# Designing an antibody against rhodocoxin

The target is rhodocoxin from Actinomycetes: MPKITYIAVDATETVLDLPVGTSLMRGALTNDVDGIVGQCGGFAQCATCHVYVDPEDLDRLAPMEEEEDGMLDFTVCARADNSRLGCQVKVTDALDGLVVRLPESQA

The starting antibody Fv, numbered sequentially along its heavy (H:) and light (L:) chains, is: VH: EVQLQQSGAELVRAGSSVKMSCKASGYTFTDHPMNWVKQRPGQGLEWIGYIRPDRGKAKYNEKFKGKTTLTVDKSSSTAYMQLRSLTSEDSAVYFCARNNRDDPGPIFDYWGQGTTLTVSS VL: DIQMTQTTSSLSASLGDRVTISCRASQDIGSFLNWYQQKPDGTVKLLIYYASDLESGVPSRFSGSGSGTDYSLTISNLEQEDIATYFCQQSPPYYVTFGGGTKLEIK

In silico complex, binder last:
Amino acid sequence: MPKITYIAVDATETVLDLPVGTSLMRGALTNDVDGIVGQCGGFAQCATCHVYVDPEDLDRLAPMEEEEDGMLDFTVCARADNSRLGCQVKVTDALDGLVVRLPESQA
Amino acid sequence: EVQLQQSGAELVRAGSSVKMSCKASGYTFTDHPMNWVKQRPGQGLEWIGYIRPDRGKAKYNEKFKGKTTLTVDKSSSTAYMQLRSLTSEDSAVYFCARNNRDDPGPIFDYWGQGTTLTVSS
Amino acid sequence: DIQMTQTTSSLSASLGDRVTISCRASQDIGSFLNWYQQKPDGTVKLLIYYASDLESGVPSRFSGSGSGTDYSLTISNLEQEDIATYFCQQSPPYYVTFGGGTKLEIK
Repeated sequence: MPKITYIAVDATETVLDLPVGTSLMRGALTNDVDGIVGQCGGFAQCATCHVYVDPEDLDRLAPMEEEEDGMLDFTVCARADNSRLGCQVKVTDALDGLVVRLPESQA
Repeated sequence: EVQLQQSGAELVRAGSSVKMSCKASGYTFTDHPMNWVKQRPGQGLEWIGYIRPDRGKAKYNEKFKGKTTLTVDKSSSTAYMQLRSLTSEDSAVYFCARNNRDDPGPIFDYWGQGTTLTVSS
Repeated sequence: DIQMTQTTSSLSASLGDRVTISCRASQDIGSFLNWYQQKPDGTVKLLIYYASDLESGVPSRFSGSGSGTDYSLTISNLEQEDIATYFCQQSPPYYVTFGGGTKLEIK
């Protein structure tokens, strides 16, 4: 299973082994990682699953869709160049070792 | 206190352009997307688009692409909307509206007083 | 685009009445629905966000409900200052759509 690292605002690291096809949001919720809410409800427009991808890992991700790009402008914490919505990033074998940082708040 | 002060009413000729302003105060201008909304007389509200003030990047309702340009001046905390190739269909009240930052998604917690545009032939 | 329908364009009620204003979305919007009040002088303010959350400073006689495609705003114990036009607004995706408005008159 690919390993994904979630870094909280207090620098606490959580490393999870996640099945391929699991979103970063789902992985965090299923494993009780604080800092992701995920109120997408079948819509990818929820701005409560905001993460900051480690800059060294950013090139490993597929380009974001137009809807994700728009929703990132309405997150509670500031959008940065390395911002993604955790519901839109699906784990693949190519993302083994991916590091993301959680914002101060989602809501 | 958050305030959005919009520029005064405009009377302009069809075919010309107009640029109106929305001056923000009482908050960190660059933290909140600025939205623009059109209201024709006796009509509902129509979303035009928004601008992200920190980078000056705008996104538009498809109906308004090519008609409108949104810009900001960070130093004066002012958002601008330019409308081009004006027709009578552009006669309306135009609002600026701040997106809140306390809750996710487009939620407009403060609105400007509106700018009335009248397009004459 | 998502269409927001307020089938009642005008509504009359007496002071002290309880009224319900309806809003229907053309698809499930996951409770990302807000309500705004526009006074006769043109002034607009936020009343309710996320279908049911009351904005700070808004009187408790205002309430919102609904889920999926069907939402409503209820005003209990109508007061004179409630003369206004009420608009619903949805945000998913990030494109914003408003309902046509419901003008509330008191008589």

All the structures and binding effects here come from prediction, and none from laboratory measurement.

## The heavy-chain loops and their neighbours

We begin with H:Y50L+H:P104W+H:G105R, which is expected to hurt badly. In the starting design, H:Y50 hydrogen-bonds to the target's D73 and rests against F74. H:P104 nestles among A47, T48, V76 and A107, while H:G105 makes a backbone hydrogen bond with F74. The variant cannot be placed reliably, perhaps because it removes a hydroxyl and crowds a close-fitting loop.

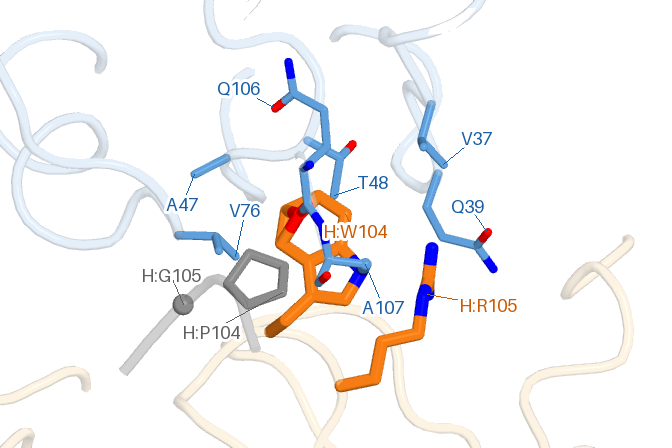
H:P104W+H:G105R near T48, V76 and A107, with old side chains gray, new ones orange and target residues blue. Here and below, any dashes link polar atoms that lie close in one sampled model; the text follows the consensus of the predictions, so the two can differ.

With H:R55Y+L:P92K, the modelled interaction gets weaker. H:R55 forms a salt bridge with the target's D81, which tyrosine cannot reproduce, whereas L:P92 has no consistent contact to lose. The new pose is uncertain, so the missing charge pair is only a plausible cause.

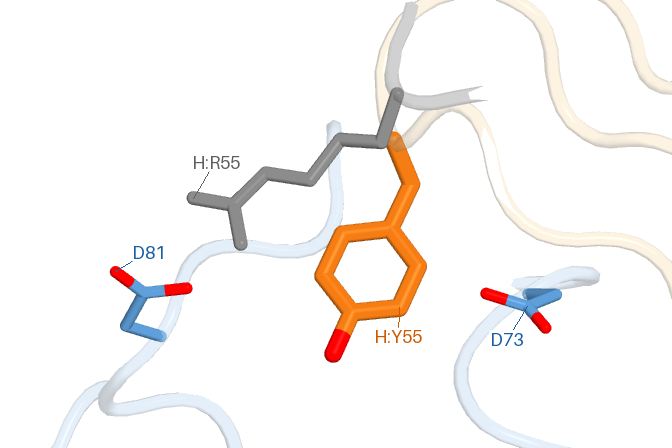
H:R55Y overlaid on the earlier pose, with target D73 and D81.

Next comes H:P104F+L:P93Y, and the modelled interface deteriorates sharply. Both prolines lie against the target, H:P104 in its niche and L:P93 on Q45 and E67. No dependable pose emerges, and we might suspect that the aromatic rings are too large.

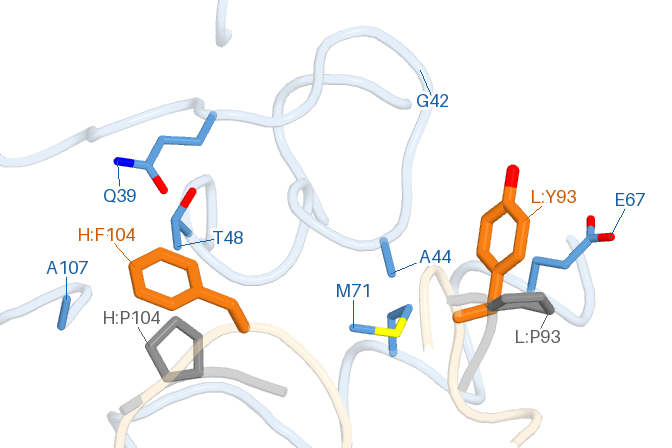
H:P104F+L:P93Y near target A44, T48, E67 and A107.

H:P33F+L:D28G is expected to reduce affinity greatly. Originally, H:P33 meets the target's F74 and L:D28 meets F43. One side chain grows and the other disappears, but without a trustworthy pose we cannot tell which matters more.

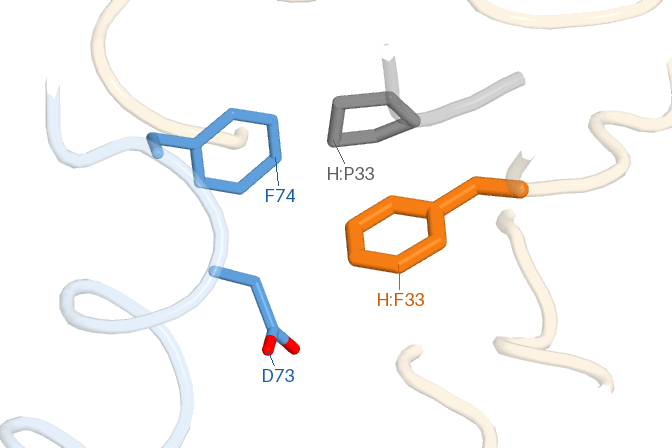
H:P33F beside target D73 and F74.

Now take H:P33V+L:G30S, where the modelled interface improves. Valine keeps the contact with F74 and adds D73, and L:S30 reaches C40, where glycine had no stable contact. Nearby, H:R52 settles against D73, while H:K57 gains a salt bridge to D73 and a hydrogen bond to the D69 backbone. A compact hydrophobic side chain seems to suit H:33, though serine may share the credit. This becomes the best design so far.

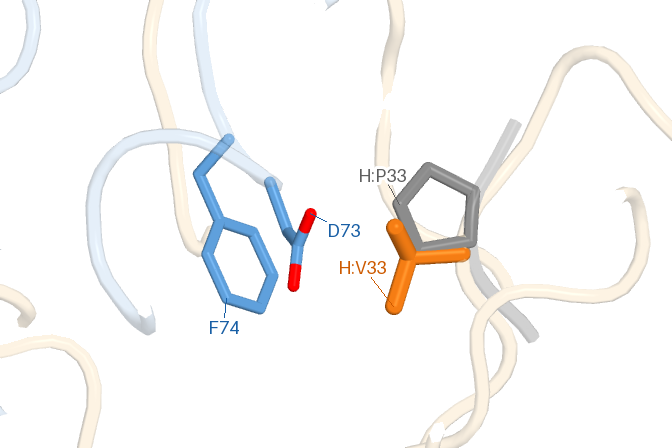
H:P33V beside target D73 and F74.

Adding H:R101K+L:P93S is expected to help. H:R101, by now hydrogen-bonded to the V76 backbone, gives way to a lysine that only grazes V76. Meanwhile, L:93 trades a faint touch on M71 for a hydrogen bond to E67. Serine's hydroxyl is a natural partner for that carboxylate and may outweigh the lost bond. We carry both mutations forward.

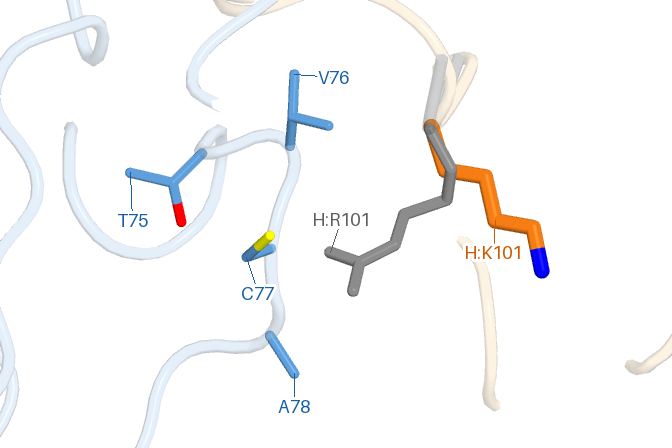
H:R101K beside target T75, V76, C77 and A78.

## The surface around F74

For H:Y50R+H:N99I, the modelled interaction gets much weaker than in the best design so far. H:Y50 and H:N99 both lie against the target's F74, and the tyrosine also bonds to D73. Arginine might look attractive beside an aspartate, yet the variant finds no reliable pose. Charge may be a poor substitute for a ring that packs and hydrogen-bonds at once.

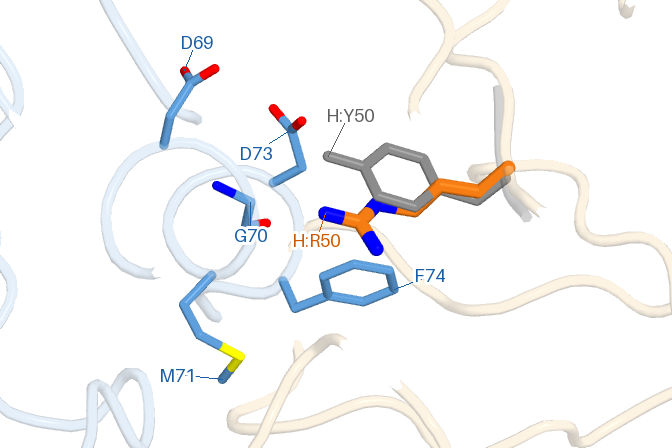
H:Y50R overlaid on the earlier pose, with target G70, D73 and F74.

H:N99Q+H:P106G is expected to hurt severely. Both original residues press on F74. Glutamine lengthens one, while glycine removes the other's ring and frees its backbone. The pose becomes uncertain, plausibly because the CDR-H3 loop loses its fit.

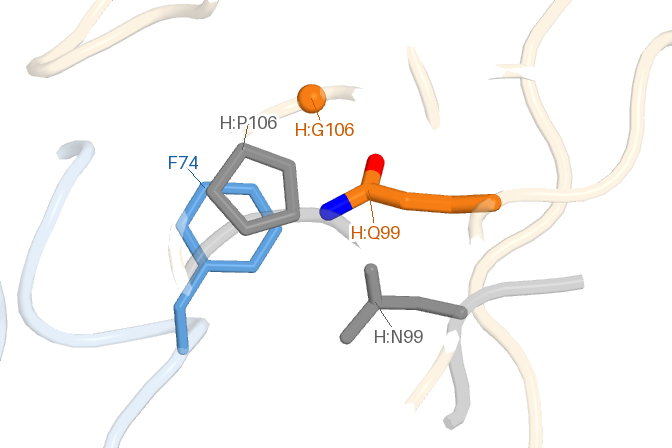
H:N99Q+H:P106G around target F74.

The modelled interface deteriorates greatly with H:P104M+L:Y94R. L:Y94 hydrogen-bonds to E66 and spreads across E67, G70, M71 and F74, and neither its ring nor the compact H:P104 survives. Again there is no credible placement. All three larger residues at H:104 have fared badly, although always alongside other mutations.

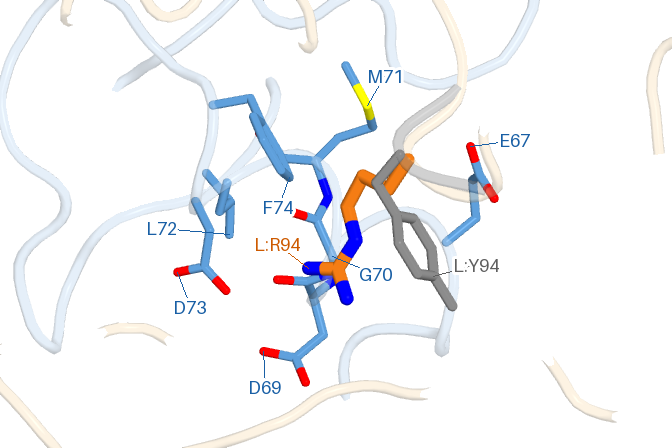
L:Y94R overlaid on the earlier pose, with target E67, G70, M71 and F74.

Consider H:V33Y+H:D103E+L:P92A, which is expected to reduce affinity substantially. H:Y33 contacts D73 and F74, while H:103 and L:92 only brush the target before and after. Elsewhere, H:K57 loses its salt bridge and backbone hydrogen bond to D69, and its packing on D73. Tyrosine may be too bulky, echoing phenylalanine at H:33, but the contacts do not settle it.

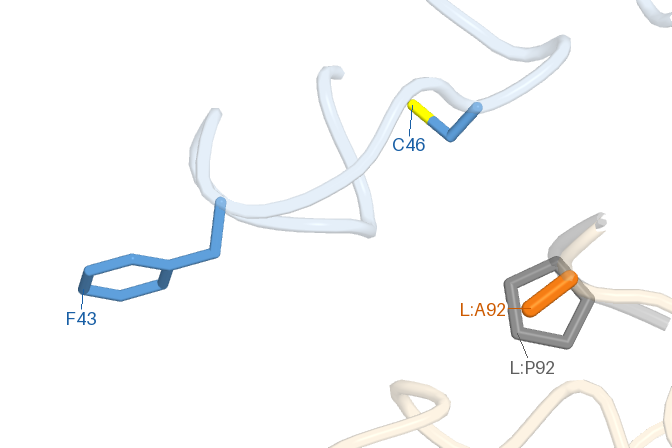
L:P92A near target F43 and C46.

## CDR-L3 and the acidic helix

With L:S30P+L:Y94V, the modelled interaction weakens. L:30 shifts from the target's C40 to F43. Valine at L:94 retains G70, M71 and F74, but gives up E67 and the hydrogen bond to E66. H:K57 also loses its hold on D73 and the D69 backbone. Hydrophobic contact alone seems to do only part of tyrosine's job.

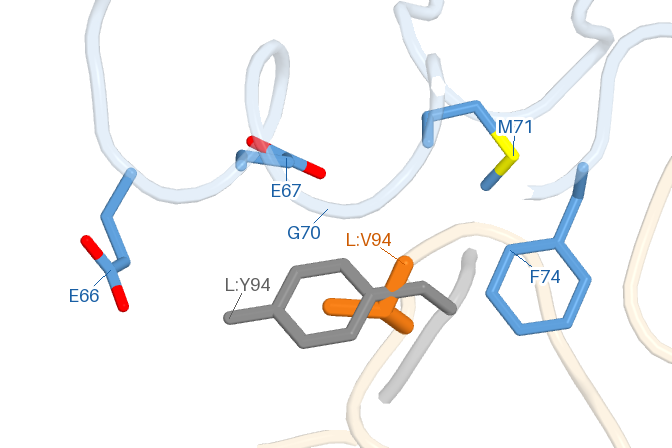
L:Y94V beside target E66, E67, G70, M71 and F74.

H:Y50K+L:P92E is expected to hurt considerably, and yields no convincing pose. Lysine removes the ring that lies on D73 and F74. Glutamate brings negative charge to a position that skims Q45, C46, M71 and the acidic E67. Either lost packing or repulsion could be responsible.

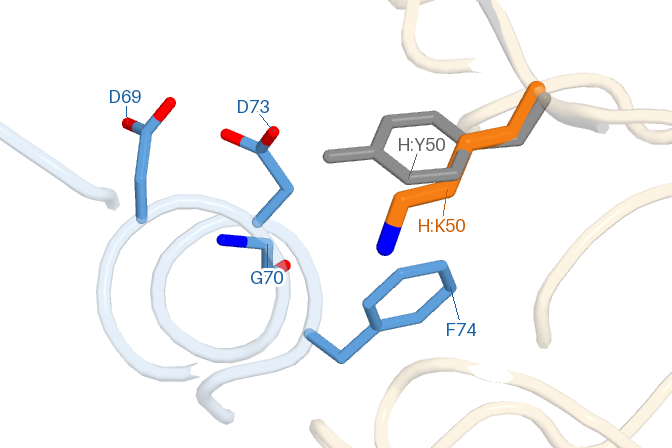
H:Y50K overlaid on the earlier pose, with target D69, G70, D73 and F74.

Then we have H:R52N+L:P92A+L:Y95K, which is expected to enhance affinity. H:R52 pairs with D73 but sits near the positive R79. Asparagine holds D73 through a hydrogen bond, presumably avoiding that repulsion, although H:R55 now approaches R79. L:A92 has the backbone NH that proline lacks, and forms a backbone hydrogen bond with A44. L:K95 just reaches E67, where tyrosine had no lasting contact.

H:Y50 also gains a bond to the G70 backbone and H:V33 packs against D73, while H:K57 loses its bonds to D69 and its packing on D73. Remember that L:P92A made no A44 bond in its earlier variant, so context evidently matters. All three mutations join the best design so far.

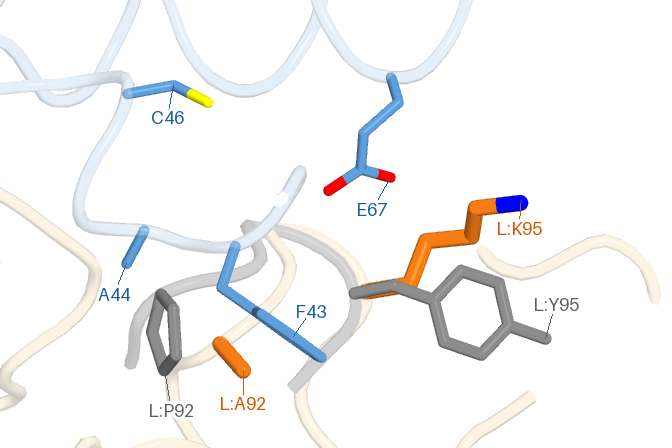
L:P92A+L:Y95K near target F43, A44, C46 and E67.

On this background, H:K59N+H:P106F makes the modelled interaction far weaker. H:K59 bridges to both E66 and D69, whereas asparagine merely grazes G70. H:F106 keeps F74 and adds M71, but H:P104 comes away from A47, T48 and V76, suggesting a displaced loop. A new salt bridge from L:K95 to E66 apparently cannot compensate.

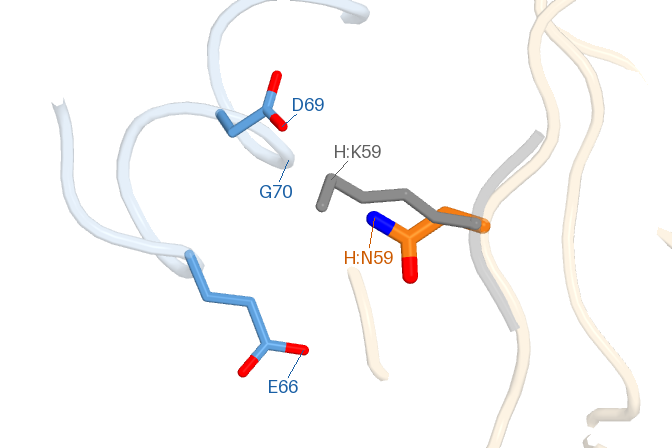
H:K59N beside target E66, D69 and G70.

Under L:S93P+L:Y94I, the modelled interface deteriorates markedly. Restoring proline removes serine's hydrogen bond to E67. Isoleucine still covers E67, G70, M71 and F74, and its backbone bonds to E67, but the link to E66 is gone. Losing both hydroxyls beside these glutamates is a likely explanation.

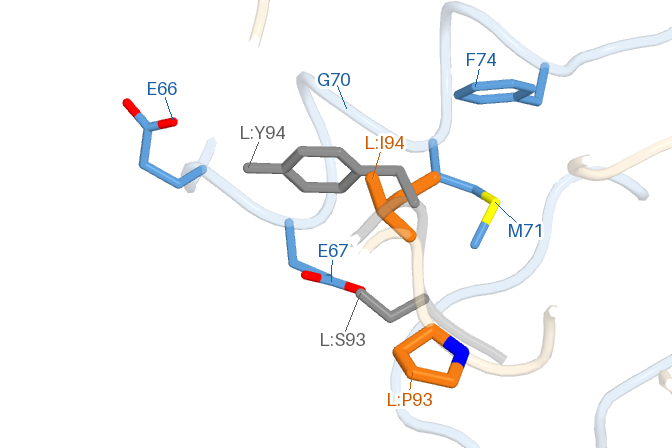
L:S93P+L:Y94I beside target E66, E67, G70, M71 and F74.

## What rhodocoxin wants from a binder

The best design overall carries H:P33V+H:R52N+H:R101K+L:G30S+L:P92A+L:P93S+L:Y95K. Its modelled interface is confidently placed and much improved over the start.

Its sequence is: VH: EVQLQQSGAELVRAGSSVKMSCKASGYTFTDHVMNWVKQRPGQGLEWIGYINPDRGKAKYNEKFKGKTTLTVDKSSSTAYMQLRSLTSEDSAVYFCARNNKDDPGPIFDYWGQGTTLTVSS VL: DIQMTQTTSSLSASLGDRVTISCRASQDISSFLNWYQQKPDGTVKLLIYYASDLESGVPSRFSGSGSGTDYSLTISNLEQEDIATYFCQQSASYKVTFGGGTKLEIK

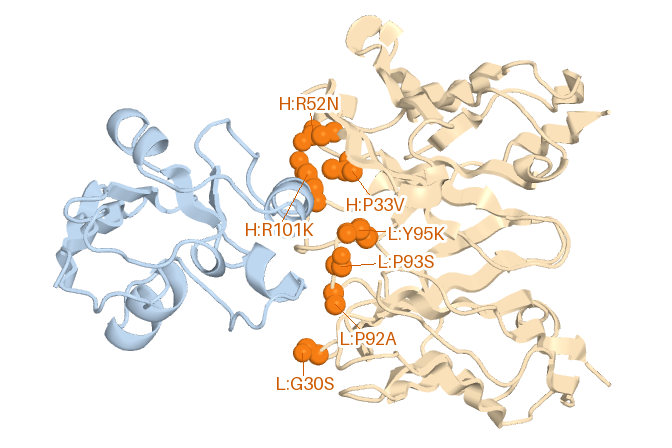
The final complex, with the target pale blue, the binder pale orange and side chains that differ from the start as orange spheres.

Because mutations always came in groups, the lessons about single positions are inferences. The predictions favor a close fit around the target's F74, supplied by valine at H:33, asparagine at H:99, proline at H:106, tyrosines at H:50 and L:94, and the backbone of H:G105. Beside them, a compact proline at H:104 fills the niche between A47, T48, V76 and A107.

For the acidic residues, they favor well-placed partners: hydrogen bonds from H:Y50 and H:N52 to D73, from L:Y94 to E66 and from L:S93 to E67, with salt bridges from H:K59 to E66 and D69 and from H:R55 to D81. Alanine at L:92 allows a backbone bond to A44.

The predictions argue against aromatic rings at H:33, extra bulk in CDR-H3 positions 104 to 106, and giving up either interface tyrosine, even for a positive charge that seems to match this acidic surface.